Target, the winged helix-turn-helix transcriptional regulator from Treponema parvum: MDIEKIYNAFREEIPVFTAFSDDERFKLFLRILQAGETGIHVNAVKALSHLSRPAVSHHLKILKTCGLIDFRKSGTKIYYYVSCKDKFSKLKKNLSILSQGIQDTDLEEIASSDEIKEILGSDK

Starting antibody, heavy then light chain, each numbered in sequence from its own first residue: VH: QVHLVQSGAEVKEPGSSVTVSCKASGGDFDDLAVSWVRQAPGQGLEWMGGIEAFPADTTSAQRFQGRVTFTADESTTTVYMDLSSLRSDDTAVYYCARLEISPGRPSSSDGYYLMASWGQGTLVTVSS VL: EIVMTQSPATLSLSSGERATLSCRASRSVSNYLAWYQQKPGQAPRLLIYDASKRATGFSARFAGSGSGTEFTLTISSLQSEDSAIYYCQQADLGMRFTFGQGTKVEIK

The structures and binding effects described here are all computed estimates, and only experiments could confirm them.

## Round 1: heavy Gly111→Asp

Does heavy Gly111→Asp weaken or strengthen binding to the target? It is predicted to weaken it, so the starting design stays as the incumbent, the best design so far.

Gly111 sits in the third heavy loop, CDR-H3, where its backbone hydrogen-bonds to the target's Ser52. With Asp111 the model doesn't settle on a placement we can trust, so the new contacts can't be read. A likely reason is size: glycine has no side chain, and Asp adds both bulk and charge at a close contact.

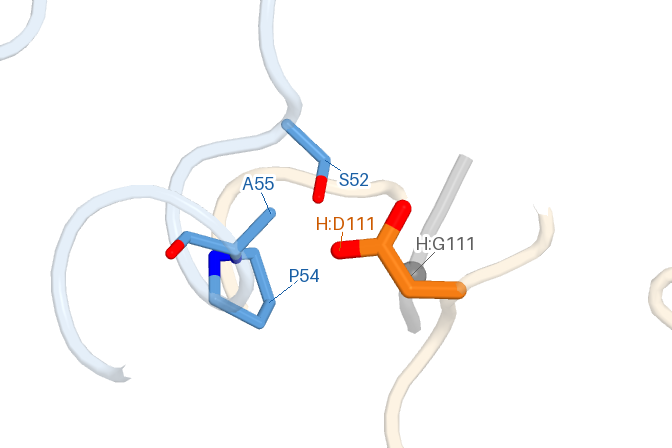
Heavy Gly111→Asp, laid onto the earlier design's pose, near target Ser52, Pro54 and Ala55, with the old side chain gray, the new one orange and the target's residues blue. Dashes in these pictures mark polar contacts in a single prediction; the description keeps to bonds found in a majority of the models.

## Round 2: heavy Ile101→Val

Is heavy Ile101→Val likely to make the binder stickier toward the target? No, the prediction is essentially unchanged, and the incumbent stays.

Ile101, also in CDR-H3, lies against the target's Pro54 and His58. Val101 is slightly shorter and only grazes Pro54. Other contacts shift too: heavy Glu52 gains a salt bridge with target Arg53, while heavy Asp30 loses its salt bridge with Lys64. Perhaps these gains and losses roughly cancel.

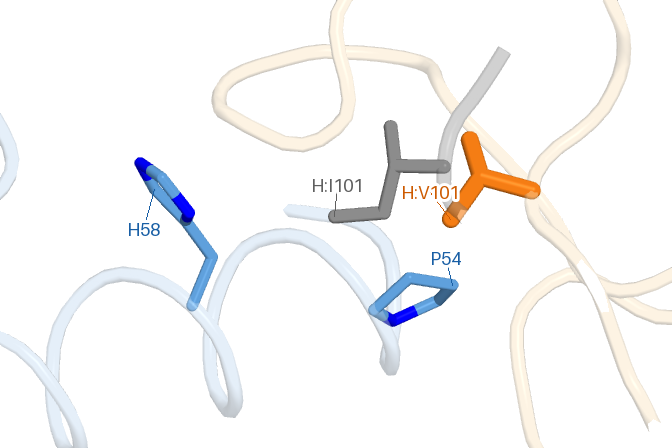
Heavy Ile101→Val beside target Pro54 and His58.

## Round 3: heavy Ser109→Leu

Does heavy Ser109→Leu cost us anything in binding to the target? Yes, some binding is predicted to be lost, and the incumbent stays.

Ser109 is a small CDR-H3 residue that rests on the target's Leu51 and pairs backbone to backbone with Ser52. Leu109 might seem a natural partner for Leu51, yet the model gives no dependable position for it. The probable problem is bulk: a larger side chain may not fit where serine lies so close to the target.

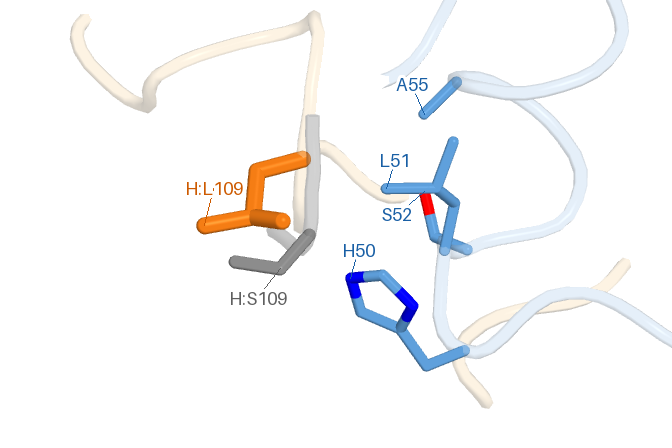
Heavy Ser109→Leu near target His50, Leu51, Ser52 and Ala55.

## Round 4: heavy Tyr113→Leu

Say whether heavy Tyr113→Leu hurts or helps the binder's binding to the target. It hurts, according to the prediction, and the incumbent is kept.

Tyr113, toward the end of CDR-H3, lays its side chain against the target's Pro54. Leu113 is still greasy but has no ring, and its modelled placement is too uncertain to interpret. The result fits the idea that proline prefers a flat aromatic partner here, since aromatic rings often stack well on proline.

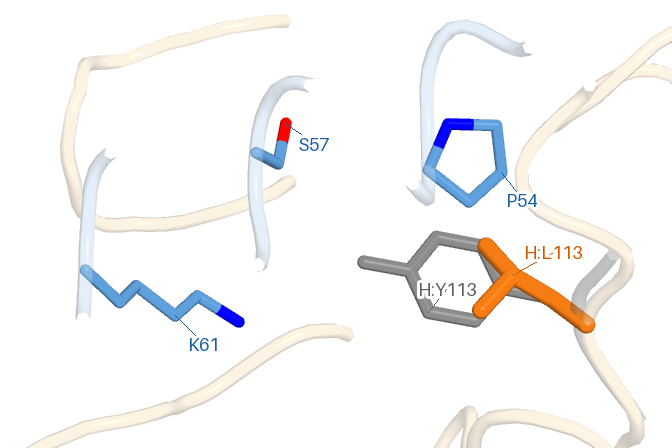
Heavy Tyr113→Leu, laid onto the earlier design's pose, near target Pro54, Ser57 and Lys61.

## Round 5: heavy Ser108→Gly

Does heavy Ser108→Gly weaken or strengthen binding to the target? The model expects it to weaken, so the incumbent is unchanged.

Ser108 makes only light contact with the target's Leu51, Ser52 and Ala55, so little seems to be at stake. Even so, the model can't place Gly108 with confidence. The lost contacts are too slight to explain the result by themselves. Glycine's extra flexibility may loosen the loop.

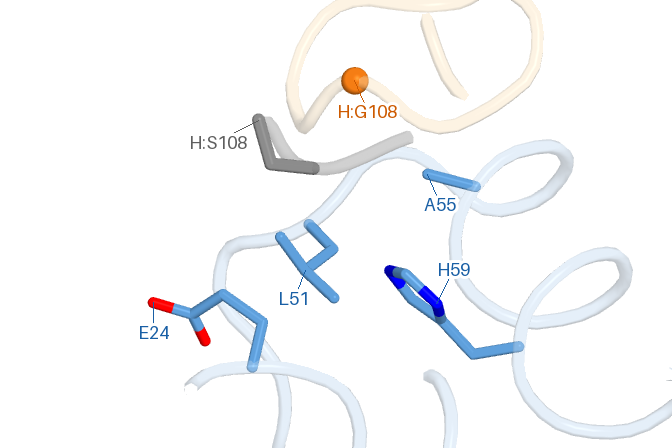
Heavy Ser108→Gly near target Glu24, Leu51, Ala55 and His59.

## Round 6: light Met95→Asp

Is light Met95→Asp likely to make the binder stickier toward the target? Yes, it is predicted to be stickier, and this design becomes the incumbent.

Met95 sits in the third light loop, CDR-L3, and just brushes the target's Pro54. Asp95 lies against both Arg53 and Pro54 and forms a salt bridge with Arg53. Opposite charges meeting is the simplest explanation. The gain comes even though heavy Asp30 loses its salt bridge with target Lys64. Nearby, light Leu93 moves its packing from Ser52 to Arg53.

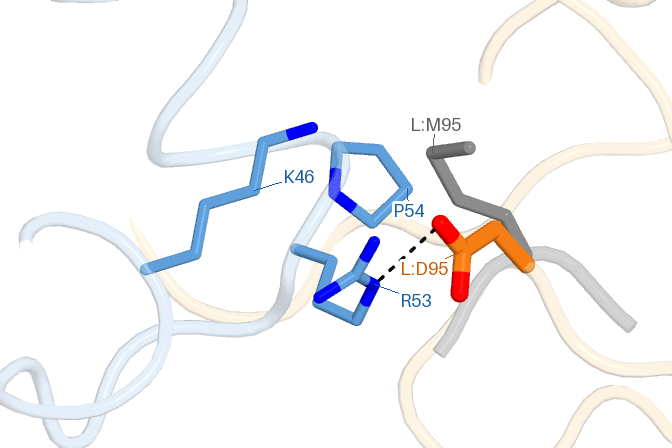
Light Met95→Asp near target Lys46, Arg53 and Pro54.

## Round 7: heavy Ile101→Asp

Does heavy Ile101→Asp cost us anything in binding to the target? No cost is predicted; binding holds about level, and the incumbent stays.

In the incumbent, Ile101 packs against the target's Pro54. Asp101 is smaller and charged, and it scarcely reaches that proline. As with valine in round 2, losing most of this contact makes little predicted difference, which suggests that isoleucine wasn't contributing much here.

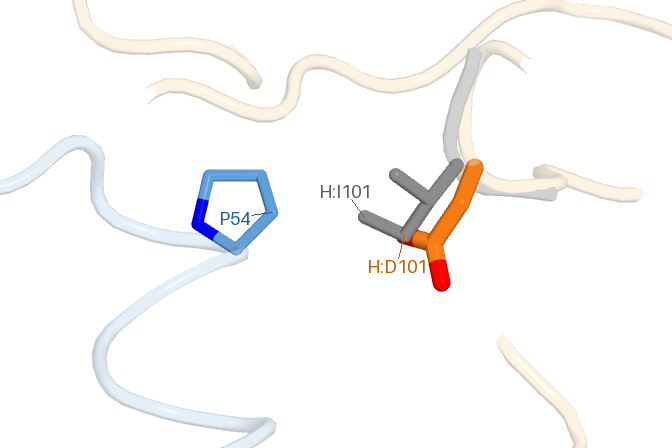
Heavy Ile101→Asp beside target Pro54.

## Round 8: heavy Tyr113→Phe

Say whether heavy Tyr113→Phe hurts or helps the binder's binding to the target. Neither, by the model's estimate, so the incumbent stays.

This swap removes only the hydroxyl group and keeps the ring. Phe113 lies against the target's Pro54 just as Tyr113 does. Set beside the leucine result, this suggests that the ring matters and the hydroxyl doesn't.

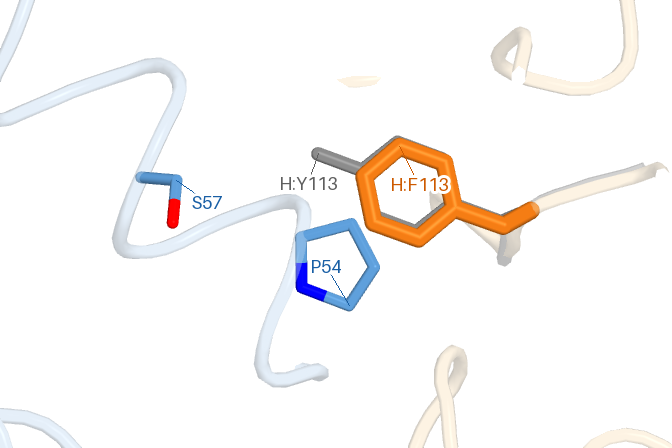
Heavy Tyr113→Phe near target Pro54 and Ser57.

## Round 9: light Asp95→Gly

Does light Asp95→Gly weaken or strengthen binding to the target? It weakens it, with a large predicted loss, and the incumbent stays.

Asp95 holds the target's Arg53 through a salt bridge and also packs on Pro54. Gly95 has no side chain to do either and merely skims Pro54. Heavy Asp30 regains its salt bridge with target Lys64, and heavy Ile101 regains His58, but these don't make up the difference. The likely reason is the loss of the negative charge and the packing together.

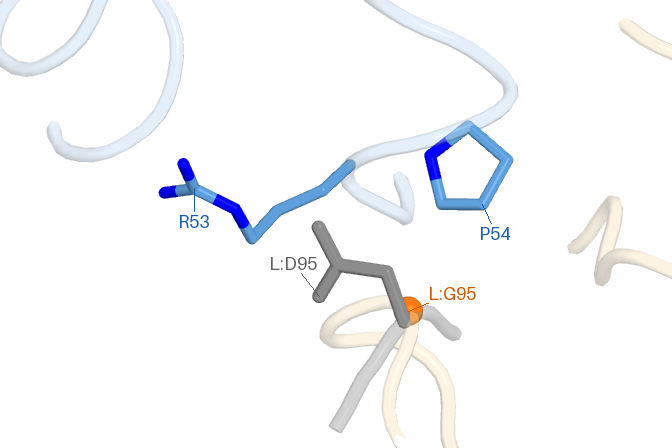
Light Asp95→Gly near target Arg53 and Pro54.

## Round 10: light Leu93→Tyr

Is light Leu93→Tyr likely to make the binder stickier toward the target? No, it is likely unchanged, and the incumbent stays.

Leu93, in CDR-L3, pairs backbone to backbone with the target's Arg53 and packs on it as well. Tyr93 does both of the same things. The larger aromatic side chain adds no new contact, which fits the level prediction.

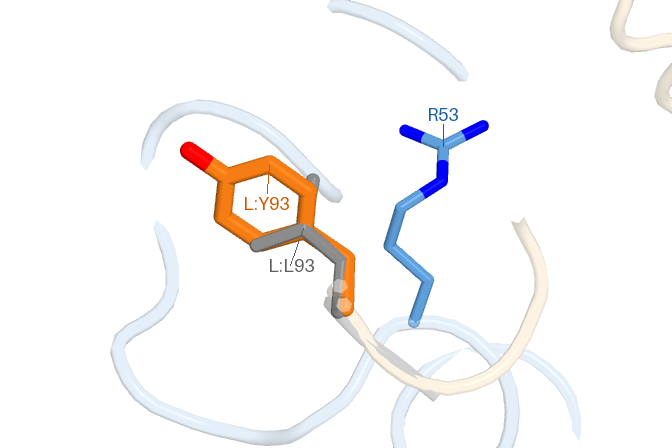
Light Leu93→Tyr beside target Arg53.

## Round 11: heavy Tyr113→Val

Does heavy Tyr113→Val cost us anything in binding to the target? Yes, a great deal of binding is predicted to be lost, and the incumbent stays.

Tyr113 packs on the target's Pro54. Valine is small and has no ring, and the model offers no reliable pose for it. Leucine failed to match tyrosine here and phenylalanine held level, so the pattern again points to an aromatic ring.

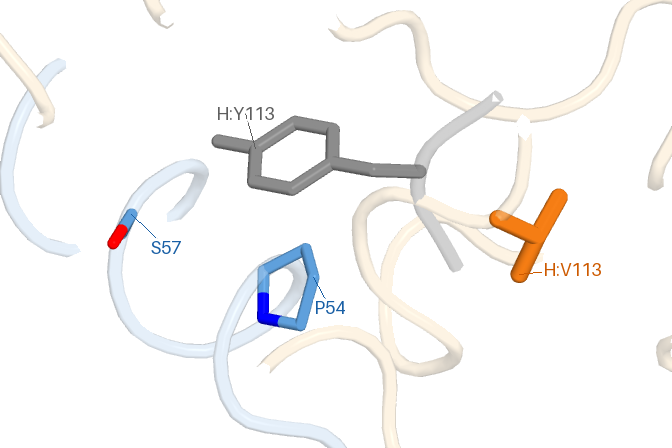
Heavy Tyr113→Val, laid onto the earlier design's pose, near target Pro54 and Ser57.

## Round 12: light Leu93→Lys

Say whether light Leu93→Lys hurts or helps the binder's binding to the target. It helps, the model predicts, and this design becomes the incumbent.

Lys93 keeps the backbone pairing with the target's Arg53 and the packing on it. Those are the contacts Leu93 already made, so they don't explain the gain. It is also a surprising one, because lysine and arginine are both positively charged.

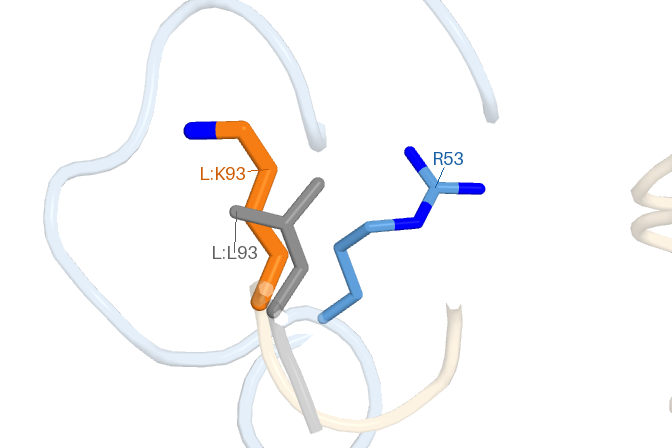
Light Leu93→Lys beside target Arg53.

## Round 13: light Asp95→Asn

Does light Asp95→Asn weaken or strengthen binding to the target? It weakens it, and the predicted drop is large, so the incumbent stays.

This is a clean test of charge, because asparagine is nearly the same size as aspartate but neutral. Asn95 still packs on the target's Arg53 and Pro54, but the salt bridge with Arg53 is gone. The likely lesson is that the negative charge matters here, not just the shape.

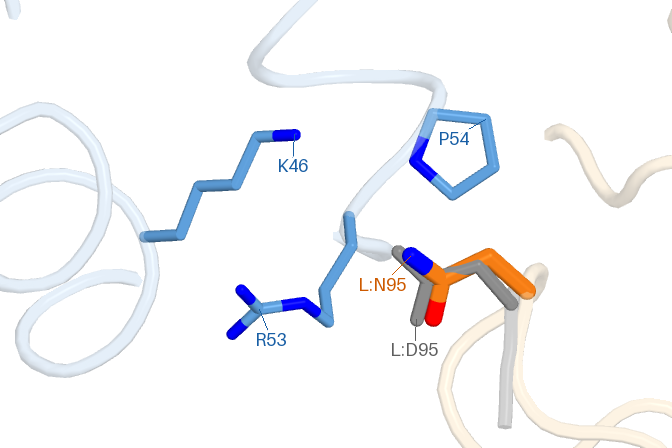
Light Asp95→Asn near target Lys46, Arg53 and Pro54.

## Round 14: heavy Asp30→Leu

Is heavy Asp30→Leu likely to make the binder stickier toward the target? No, little change is predicted, and the incumbent stays.

Asp30 sits in the first heavy loop, CDR-H1. In the incumbent it has only a marginal contact with the target's Lys61. Leu30 hydrogen-bonds to Lys61 through its backbone, and heavy Ser107 newly packs on His58. Giving up the charge seems to cost little, probably because Asp30 wasn't in a salt bridge at this stage.

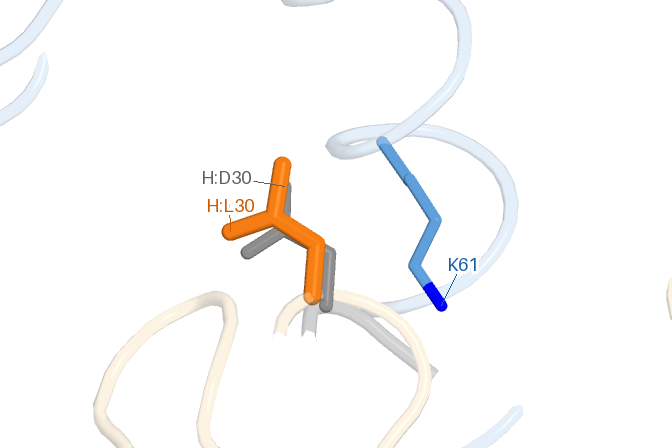
Heavy Asp30→Leu beside target Lys61.

## Round 15: heavy Ile101→Tyr

Does heavy Ile101→Tyr cost us anything in binding to the target? No, it is predicted to gain binding, and this design becomes the incumbent.

Ile101 touches only the target's Pro54, whereas Tyr101 packs on Pro54, Ala55 and His58. The larger aromatic side chain probably helps by covering more of this surface. The loop around it changes as well: heavy Ser109 gives up its backbone pairing with target Ser52 but picks up a hydrogen bond to Asp22, packing on Glu24 and a backbone hydrogen bond to His59.

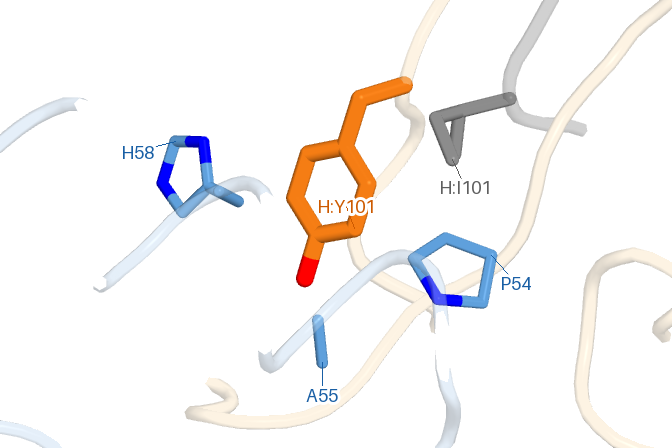
Heavy Ile101→Tyr near target Pro54, Ala55 and His58.

## Round 16: heavy Tyr101→Val

Say whether heavy Tyr101→Val hurts or helps the binder's binding to the target. It hurts, by the model's reckoning, and the incumbent stays.

Tyr101 covers the target's Pro54, Ala55 and His58, while Val101 keeps no lasting contact with the target. Heavy Ser109 returns to pairing with Ser52 and loses Asp22 and Glu24. Valine is probably too short to replace the ring's broad contact.

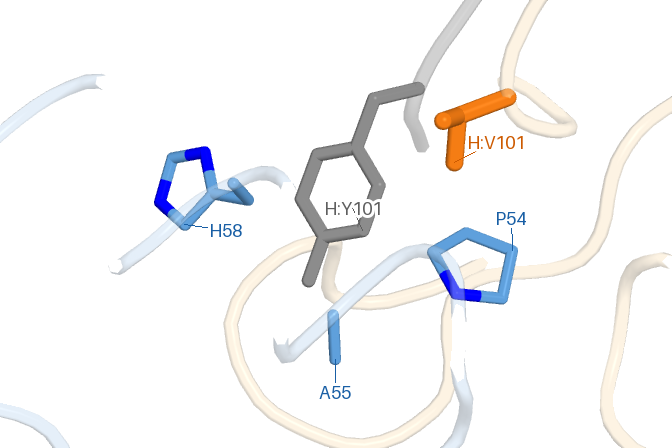
Heavy Tyr101→Val near target Pro54, Ala55 and His58.

## The design that comes out ahead

The overall best is the design from round 15, which carries light Met95→Asp, light Leu93→Lys and heavy Ile101→Tyr. It is predicted to bind far better than the start, though confidence in its modelled interface is only moderate.

Final antibody, heavy then light chain: VH: QVHLVQSGAEVKEPGSSVTVSCKASGGDFDDLAVSWVRQAPGQGLEWMGGIEAFPADTTSAQRFQGRVTFTADESTTTVYMDLSSLRSDDTAVYYCARLEYSPGRPSSSDGYYLMASWGQGTLVTVSS VL: EIVMTQSPATLSLSSGERATLSCRASRSVSNYLAWYQQKPGQAPRLLIYDASKRATGFSARFAGSGSGTEFTLTISSLQSEDSAIYYCQQADKGDRFTFGQGTKVEIK

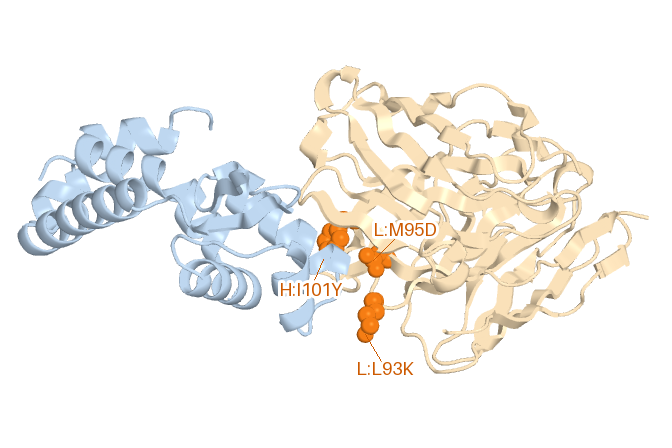
The whole final complex, with the target pale blue, the binder pale orange and the side chains that differ from the start shown as orange spheres.

## What this target wants from a binder

The predictions favor a negative charge at light 95, facing the target's Arg53. Asp beats Met, and both Gly and Asn fall far short of it, so avoid neutral residues there. At light 93 they favor Lys over Leu, while Tyr only matches Leu; the contacts don't say why.

Around the target's Pro54, they favor aromatic rings. Heavy 113 accepts Tyr or Phe but not Leu or Val. At heavy 101, Tyr does better than Ile, while Val and Asp did no better than Ile in the designs where they were tried.

Heavy 108, 109 and 111 seem best left as Ser, Ser and Gly, although each rests on a single swap. Heavy 30 appears tolerant, since Leu does as well as Asp.

The second heavy loop was never varied, so its value is inferred from contacts alone. In the final model, Glu52 and Asp57 form salt bridges with the target's Lys46, and Asp57 also with Arg53. Phe54 and Pro55 pack on Leu60 and Tyr80. Keeping acids facing the basic residues and nonpolar side chains on the greasy patch is the sensible default.